Designing a nanobody against a bacterial DUF1805 protein

The target, a bacterial DUF1805 domain-containing protein, possibly one domain of it: MDAGAIQEHLELLQFDLARPLLVMKAPKGILGCGYINVETCNKTGEVCAIVTGVNTFDDMRKAKVVATSNKAVELGIQVGESGQDALNKMR

The starting nanobody: QVKLEESGGGLVQAGGSLRLSCAASGRTDSLSLMGWFRQTPGKERELVAAIFLSISLTHYADSVKGRFTISRDNAKSTVYLQMNSLKPEDTAVYYCAAPGRRPSENYWGPGTQVTVSS

The predicted pose of the binder on its target:
């Protein structure tokens, strides 16, 4: 169990593959891996920030956000910031 | 503990359709992600589709986009895979899954055979 995830009220979702499907669900949105399509998030009105090249949840925290849904932009999440910075804004 | 059980597999001609069902029982009120995987002999299981139960988010493998649809029953812990325009290369054992913390801790159903004839 990631101790930081408990303090951050994060739900950690994973399916193991050669490249795992990884999602960190925060109170206000999600940090998703490259499998997640921001256009789907835009249709549902979900706050989504996407990172790529990740194999663990620690990787996701350190990686740079490469895409944001419209609602994520409204929350102040920016492409190029760390996944951790994005998670902090979704608290 | 979660138990998963697939149904709906069978033999179908190319171009046909099947609908798979995955019934979940046990501690299901905390499930937030379910998926369908498939496996052919001698190969590893591959993800076909996933649905996030607490948000309206779905994911599909490129090979099935536009042909397969994952969905859920709002009243039950049941997830479906609607498989349209089936091809012989879709032939596989299809497994329903829910994640654990590690791959060895994932909950798996026993699998259902789908066979698509030319």
């Amino acid at each position: 169990m990631d101790a930081g995830a408990i303090q951050e009220h994060l739900e950690l979702l994973q399916f193991d593959l050669a490249r795992p499907l990884l999602v960190m669900k925060a109170p206000k949105g999600i940090l998703g891996c490259g499998y997640i399509n921001v256009e789907t998030c835009n249709k549902t009105g979900e706050v989504c920030a996407i990172v790529t090249g990740v194999n663990t949840f620690d990787d996701m925290r350190k990686a740079k956000v490469v895409a944001t849904s419209n609602k994520a932009v409204e929350l102040g999440i920016q492409v190029g910031e760390s996944g951790q910075d994005a998670l902090n804004k979704m608290r | 503990q979660v138990k998963l059980e697939e149904s709906g597999g069978g033999l179908v001609q190319a171009g046909g359709s099947l609908r798979l069902s995955c019934a979940a029982s046990g501690r299901t009120d905390s499930l937030s992600l379910m998926g369908w995987f498939r496996q052919t002999p001698g190969k590893e299981r591959e993800l076909v589709a996933a649905i996030f139960l607490s948000i309206s988010l779905t994911h599909y493998a490129d090979s099935v986009k536009g042909r397969f649809t994952i969905s859920r029953d709002n009243a039950k812990s049941t997830v479906y895979l609607q498989m349209n325009s089936l091809k012989p290369e879709d032939t596989a054992v299809y497994y329903c899954a829910a994640p654990g913390r590690r791959p060895s801790e994932n909950y798996w159903g026993p699998g259902t055979q789908v066979t698509v004839s030319s």

The site combined target strands, including Glu11 to Asp16, Leu21, Val23, Lys25 and Ile30, with loop residues such as Leu17, Tyr35, Ile36 and Glu46 and helical ones such as Thr40 and Thr44. The nanobody approached it with all three CDR loops and part of its framework. Numbering runs sequentially along each chain rather than following an antibody scheme.

All structures and binding changes here were predicted by computer, not observed. Each step made replacements in the best design so far, called the baseline.

Step 1. Consider F52L, I55V and A97P. Together they lowered predicted affinity relative to the starting design, which remained the baseline. The binder's Phe52 had rested against target Leu13, Leu21, Val23 and Ile36, its Ile55 against Ile30 and Glu46, and its Ala97 against Phe15. The variant had no reliable pose. Two smaller CDR2 side chains may have covered the hydrophobic surface less well, though the new CDR3 proline could also have been responsible.

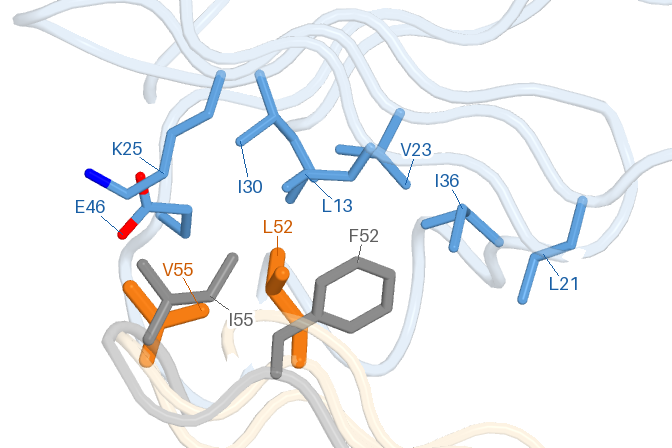
F52L and I55V near target Leu13, Val23, Ile30 and Ile36, with old side chains in gray, new ones in orange and target residues in blue. These views use one predicted model apiece and draw its polar contacts as dashes; some don't hold up in repeat predictions, and the text doesn't count them.

Step 2. When it came to S32R, M34V and N106Q, predicted binding got much better, and all three entered the baseline. In CDR1, Arg32 lay along target Glu11 and Leu13, giving up serine's hydrogen bond but bringing a positive charge near the glutamate. Val34, like the methionine, only grazed target Phe15. In CDR3, the longer Gln106 turned a glancing contact into packing against Phe15 and a hydrogen bond to the target's Asp16 backbone. Framework Leu47 also reached target Tyr35. Arg32 and Gln106 were plausible contributors, but neither was introduced alone.

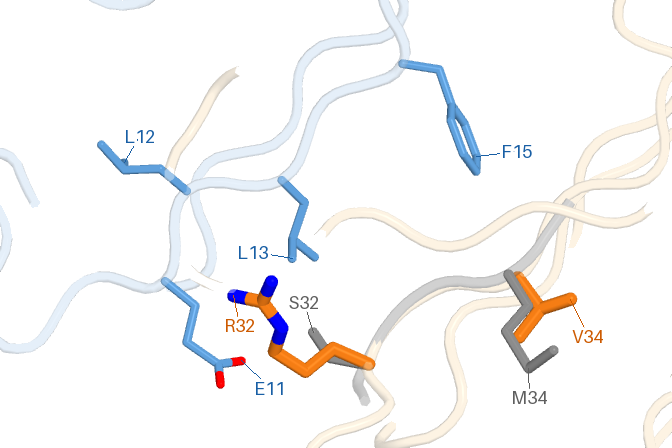
S32R and M34V beside target Glu11, Leu12, Leu13 and Phe15.

Step 3. The model suggested that R32Y, G35P and P99D left affinity far lower than before, and they were dropped. No dependable pose emerged. The binder gave up Arg32 near target Glu11, while CDR3's Pro99, which had lain against target Phe15, became a charged residue poorly suited to an aromatic face. A proline in place of Gly35 may also have strained the binder's backbone.

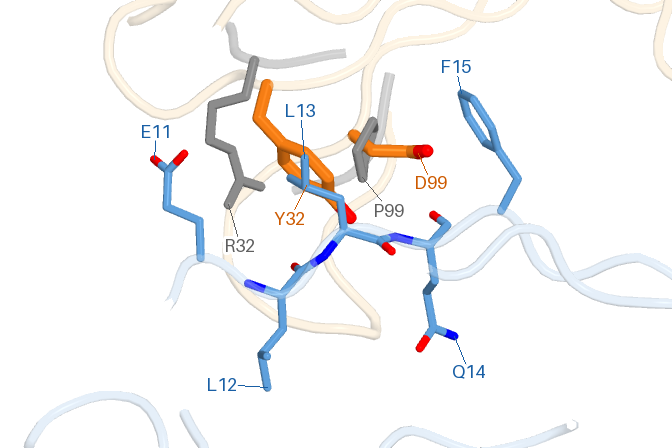
R32Y and P99D laid onto the earlier design's pose, near target Glu11, Leu13 and Phe15.

Step 4. With S54W introduced into the binder, binding was predicted to improve, and this became the baseline. CDR2's Ser54 had only brushed target Lys25, whereas tryptophan covered Leu13, Lys25 and Ile30. Its broad ring probably helped by burying the two hydrophobic side chains and the carbon stem of the lysine. In this design, binder Arg32 formed a salt bridge with target Glu11, although it also sat near the like charge of Lys25.

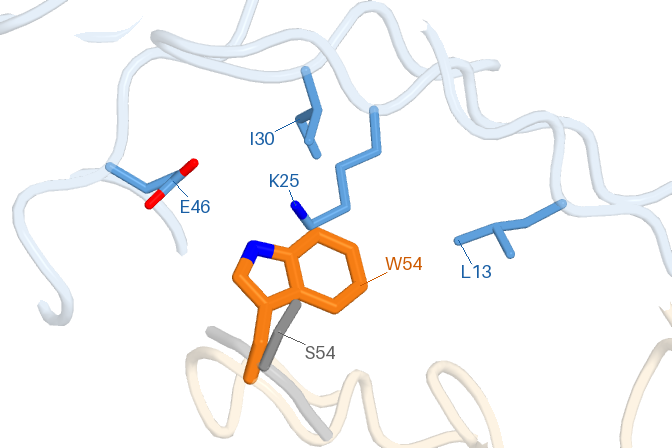
S54W with target Leu13, Lys25, Ile30 and Glu46.

Step 5. The combination R32K, F52Q and A98P was worth a look, because it sharply impaired predicted binding. The baseline stood, and the variant could not be placed with confidence. Lysine kept the charge that had paired with target Glu11, but with shorter reach. Glutamine put a polar amide where binder Phe52 had met target Val23 and Ile36, and proline constrained CDR3 near target Phe15. Any of these could have mattered.

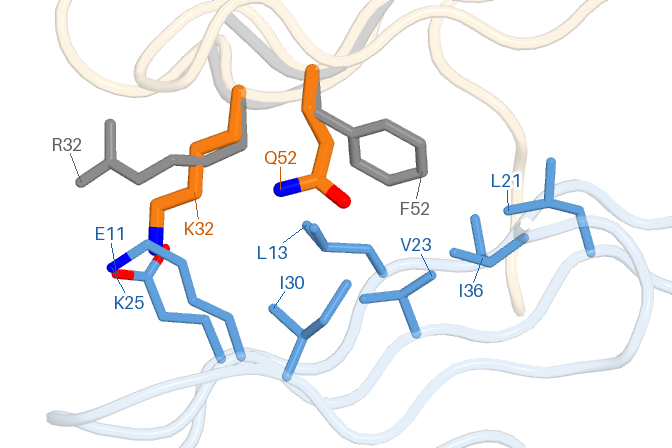
F52Q and R32K laid onto the earlier design's pose, near target Glu11, Leu13, Val23 and Ile36.

Step 6. Consider G35S, F52S and P99D. They greatly lowered predicted affinity, left the pose uncertain and were discarded. The binder's Gly35 had hardly met the target, but its Phe52 had covered target Val23 and Ile36, and its Pro99 had covered Phe15. Putting polar groups at both hydrophobic contacts was a likely cause.

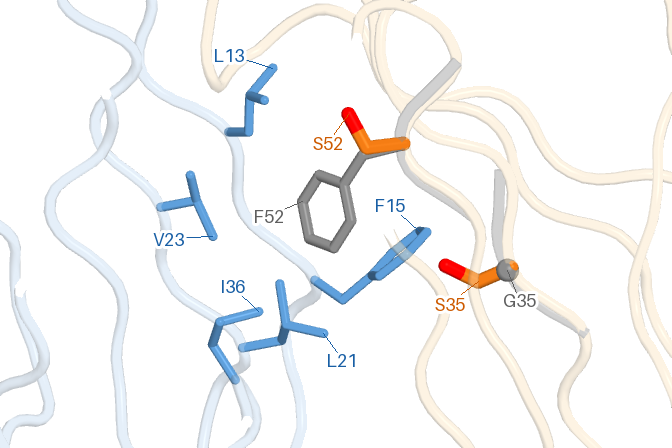
F52S and G35S laid onto the earlier design's pose, near target Phe15, Val23 and Ile36.

Step 7. As for W54T, I55T and P103V, predicted binding got much worse, so the baseline held. There was no trustworthy pose to inspect. Threonine was probably too small to replace binder Trp54 across target Leu13, Lys25 and Ile30, which would agree with step 4. However, the binder also lost Ile55, which had leaned on target Glu46, and Pro103, which had skimmed Gln14.

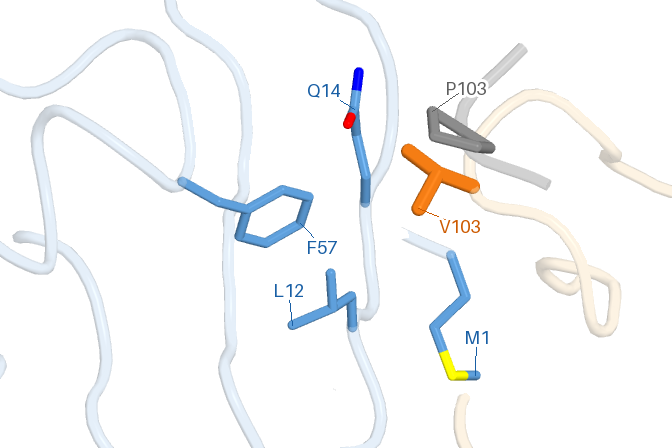
P103V with target Leu12, Gln14 and Phe57.

Step 8. The model suggested that P99L, R101P and P103L left affinity about where it was, and they were not kept. CDR3 made more contact: Leu99 spread from target Phe15 to Leu13 and Gln14, Pro101 met Glu11 where arginine had held no steady contact, and Leu103 reached Leu12 and Phe57. Binder Ala97 and Gln106 gained contacts too. Elsewhere, binder Leu47 lost target Leu17 and binder Leu57 lost target Ile36, so gains and losses may have cancelled.

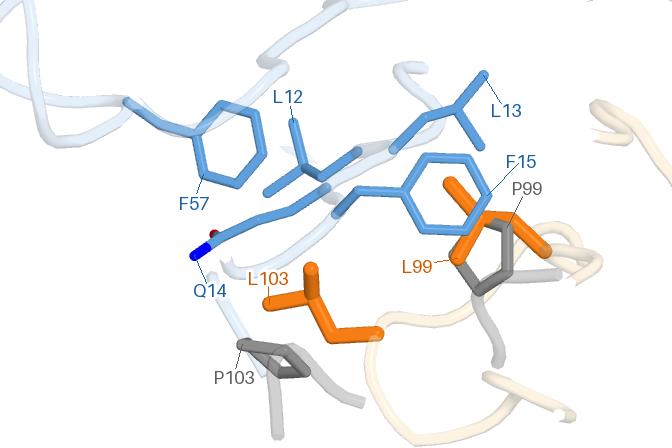
P99L and P103L with target Leu12, Leu13, Gln14, Phe15 and Phe57.

Step 9. Once R32L, G35R, T58I and Q106Y were introduced, binding was predicted to weaken greatly, and none was retained. The pose was unresolved. Leucine could not reproduce the binder's salt bridge to target Glu11, and tyrosine displaced the glutamine that had bonded to the target's Asp16 backbone. Arginine at binder position 35 may have crowded target Phe15, while binder Thr58 had made only faint contact with target Thr40.

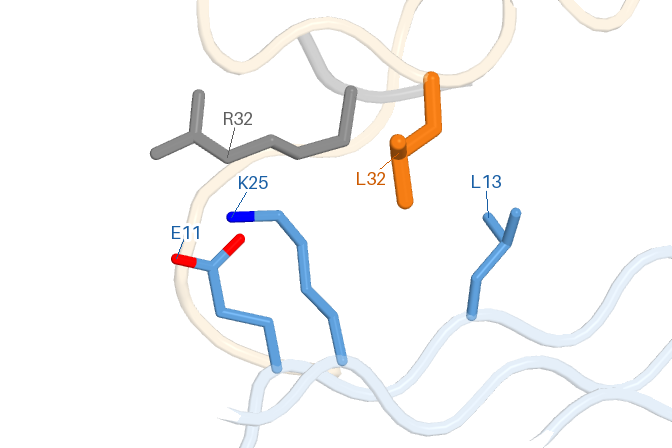
R32L beside target Glu11, Leu13 and Lys25.

Step 10. The set G35S, F52Y, L57V and A97P deserved a look, as it severely impaired predicted binding. It gave no reliable pose and was set aside. Shortening CDR2's Leu57 may have drawn it away from target Ile36, Thr40 and Cys41. The neighboring ring at binder position 52 gained a hydroxyl, and the other two replacements sat near target Phe15. Their effects could not be separated here.

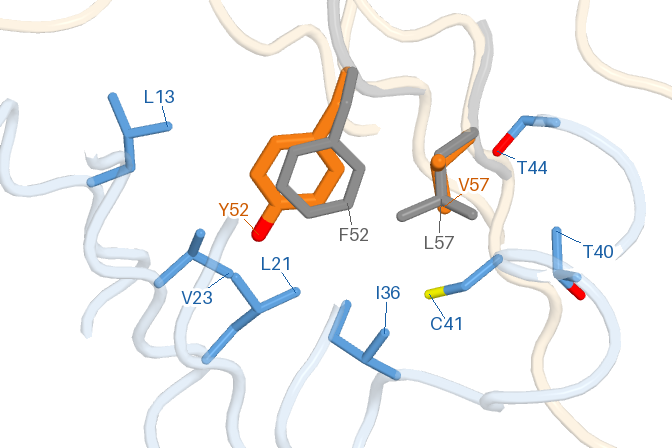
F52Y and L57V laid onto the earlier design's pose, near target Val23, Ile36, Thr40 and Cys41.

Step 11. Consider F52Y alone. It greatly lowered predicted affinity, and the baseline kept phenylalanine. Tyrosine still met target Val23 and Ile36, but binder Leu47 lost target Leu17 and binder Leu57 lost target Ile36. Binder Ala97 gaining target Phe15, and binder Arg32 moving clear of target Lys25, did not compensate. In these surroundings, the added hydroxyl may have shifted how the binder sat.

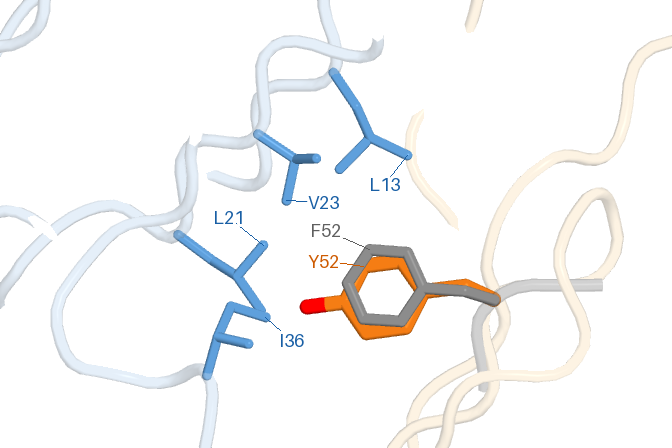
F52Y with target Leu13, Leu21, Val23 and Ile36.

Step 12. When it came to L33A, F52Y, S56N and S104G, predicted binding got better, and all four joined the baseline. Binder Tyr52 now reached target Leu13 as well as Val23 and Ile36, and the smaller Ala33 still met Phe15. Asn56 and Gly104 just brushed target Thr40 and Gln14, respectively, where the serines had held no steady contact. The binder's Arg32 moved clear of target Lys25 and bonded to the Leu12 backbone, its Ala50 reached Leu17, and its Trp54 reached Glu46. Framework contacts with target Phe15 and Tyr35 were lost. Given step 11, tyrosine evidently depended on its companions. Trimming binder Leu33 may have made room, but that was not tested separately.

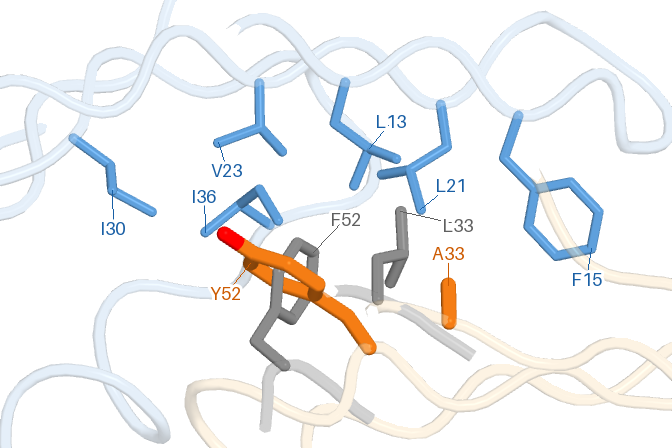
F52Y and L33A with target Leu13, Phe15, Val23 and Ile36.

Step 13. The model suggested that D29S left affinity essentially where it was, so aspartate stayed. Neither side chain at this CDR1 position held a steady contact with the target, which probably explains why removing the charge mattered so little.

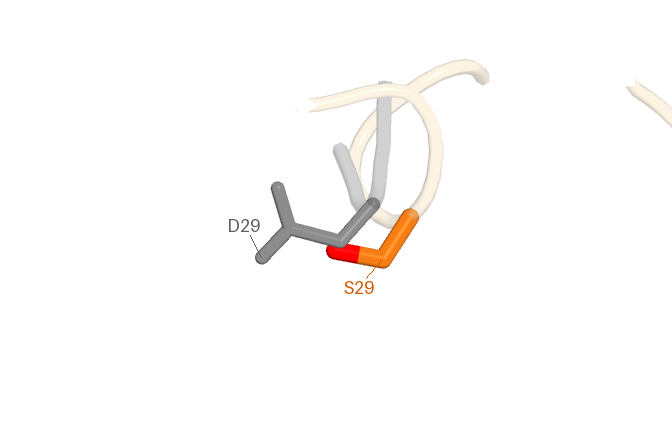
D29S, with no target residue close enough to be drawn.

Step 14. With R101E introduced, binding was predicted to stay about the same, and the baseline was unchanged. Both side chains merely grazed target Leu12, so this CDR3 position seemed peripheral enough to tolerate a charge reversal. Binder Leu47 picked up target Ala18, while binder Ile55 lost target Thr44.

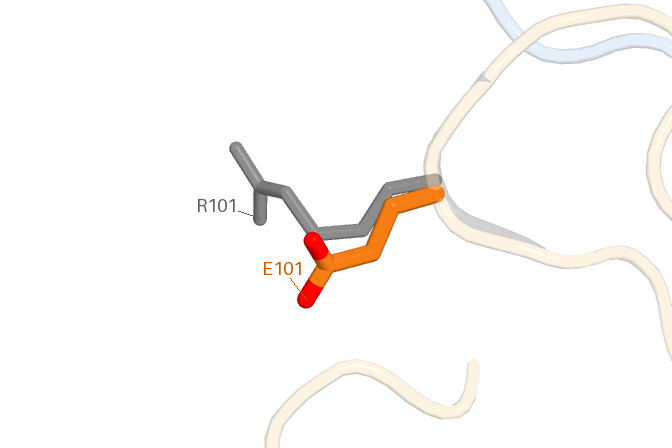
R101E, with no target residue near enough to be shown.

Step 15. The group R32F, I55P, N56S and P99N merited a look, because it strongly impaired predicted binding. It had no credible pose and was not adopted. Phenylalanine could supply neither of binder Arg32's polar links, to target Glu11 and the Leu12 backbone. Proline replaced binder Ile55, which had lain against target Thr40, Thr44 and Glu46, and asparagine put a polar group where binder Pro99 had met target Leu13 and Phe15. Any of these seemed likelier to matter than reverting the lightly engaged binder Asn56.

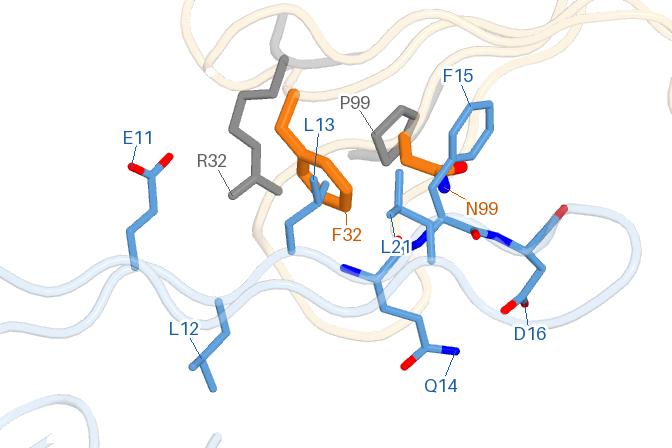
R32F and P99N laid onto the earlier design's pose, near target Glu11, Leu12, Leu13 and Phe15.

Step 16. Consider R32Y by itself. Predicted affinity fell steeply, no reliable pose remained, and arginine was kept. Binder Arg32 had combined a salt bridge to target Glu11, a hydrogen bond to the Leu12 backbone and packing against Leu13. A rigid, neutral ring probably could not do all three jobs, and this single replacement tied the loss directly to position 32.

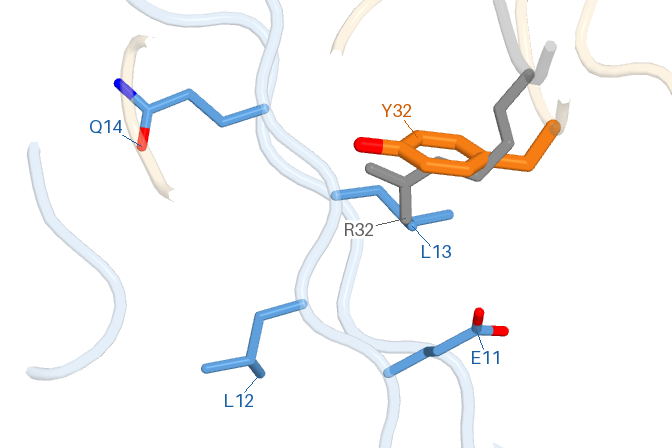
R32Y beside target Glu11, Leu12, Leu13 and Gln14.

Step 17. As for L53F, predicted binding got much worse, and leucine stayed. Neither side chain made steady contact with the target, so direct contacts did not explain the result. Next door, however, binder Trp54 lost target Glu46, and binder Ile55 lost target Thr40 and Thr44. The larger ring may have reshaped CDR2.

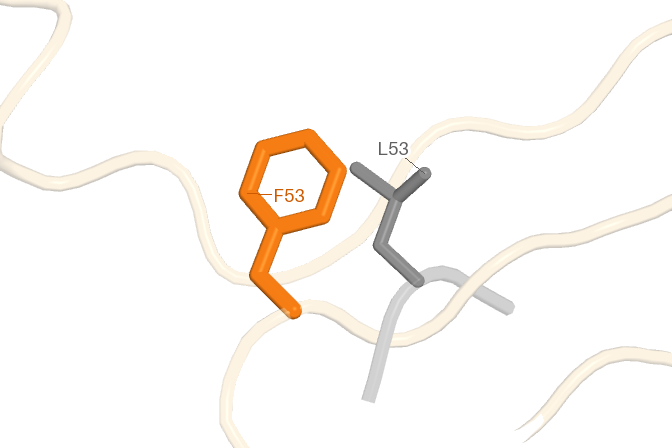
L53F, with no target residue close enough to be drawn.

Step 18. The model suggested that R32K, I55T, A97R and P103D left affinity far lower than before, with no dependable pose, and the baseline stood. Lysine lacked arginine's forked hydrogen-bonding group for target Glu11 and Leu12, and threonine offered less surface to Thr40, Thr44 and Glu46. Charges also replaced binder Ala97 and Pro103, which had rested against target Phe15 and Phe57, respectively. No one replacement could be blamed.

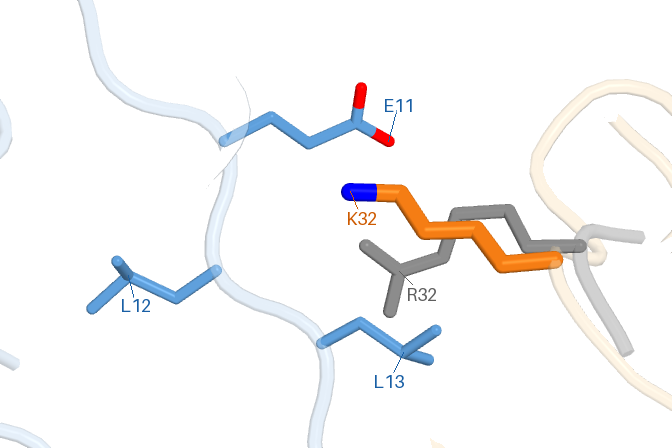
R32K laid onto the earlier design's pose, near target Glu11, Leu12 and Leu13.

The best design came from step 12 and carried S32R, L33A, M34V, F52Y, S54W, S56N, S104G and N106Q. It had a confidently modelled interface and was predicted to bind far better than the start.

Its sequence: QVKLEESGGGLVQAGGSLRLSCAASGRTDSLRAVGWFRQTPGKERELVAAIYLWINLTHYADSVKGRFTISRDNAKSTVYLQMNSLKPEDTAVYYCAAPGRRPGEQYWGPGTQVTVSS

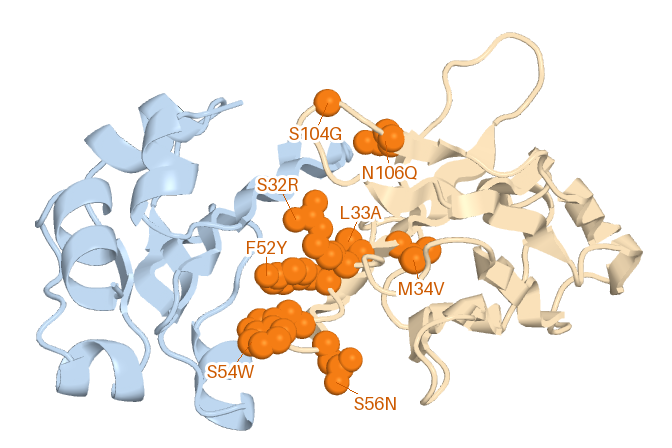
The whole final complex, with the target in pale blue, the binder in pale orange and side chains that differ from the start as orange spheres.

The predictions favored a largely hydrophobic interface with a few well-placed polar links. The clearest preferences were arginine at binder position 32, engaging target Glu11, Leu12 and Leu13, and tryptophan at 54, which ended up against target Lys25 and Glu46. An aromatic ring at binder position 52 covered target Val23 and Ile36, with tyrosine favored only alongside the other step 12 replacements.

The best design also set binder Ile55 and Leu57 against the target surface around Thr40, and binder Phe37, Leu47 and Ala50 against target Leu17. Compact nonpolar residues at binder positions 33, 97 and 99 met target Phe15, and binder Gln106 bonded to the target's Asp16 backbone. Binder positions 29 and 101 tolerated the changes tried.

The predictions argued most directly against tyrosine at binder position 32, phenylalanine at 53, and F52Y on its own. More tentatively, since the evidence came from combined replacements, they disfavored shrinking the hydrophobic CDR2 side chains, replacing binder Gly35, and putting polar groups or new prolines against target Phe15.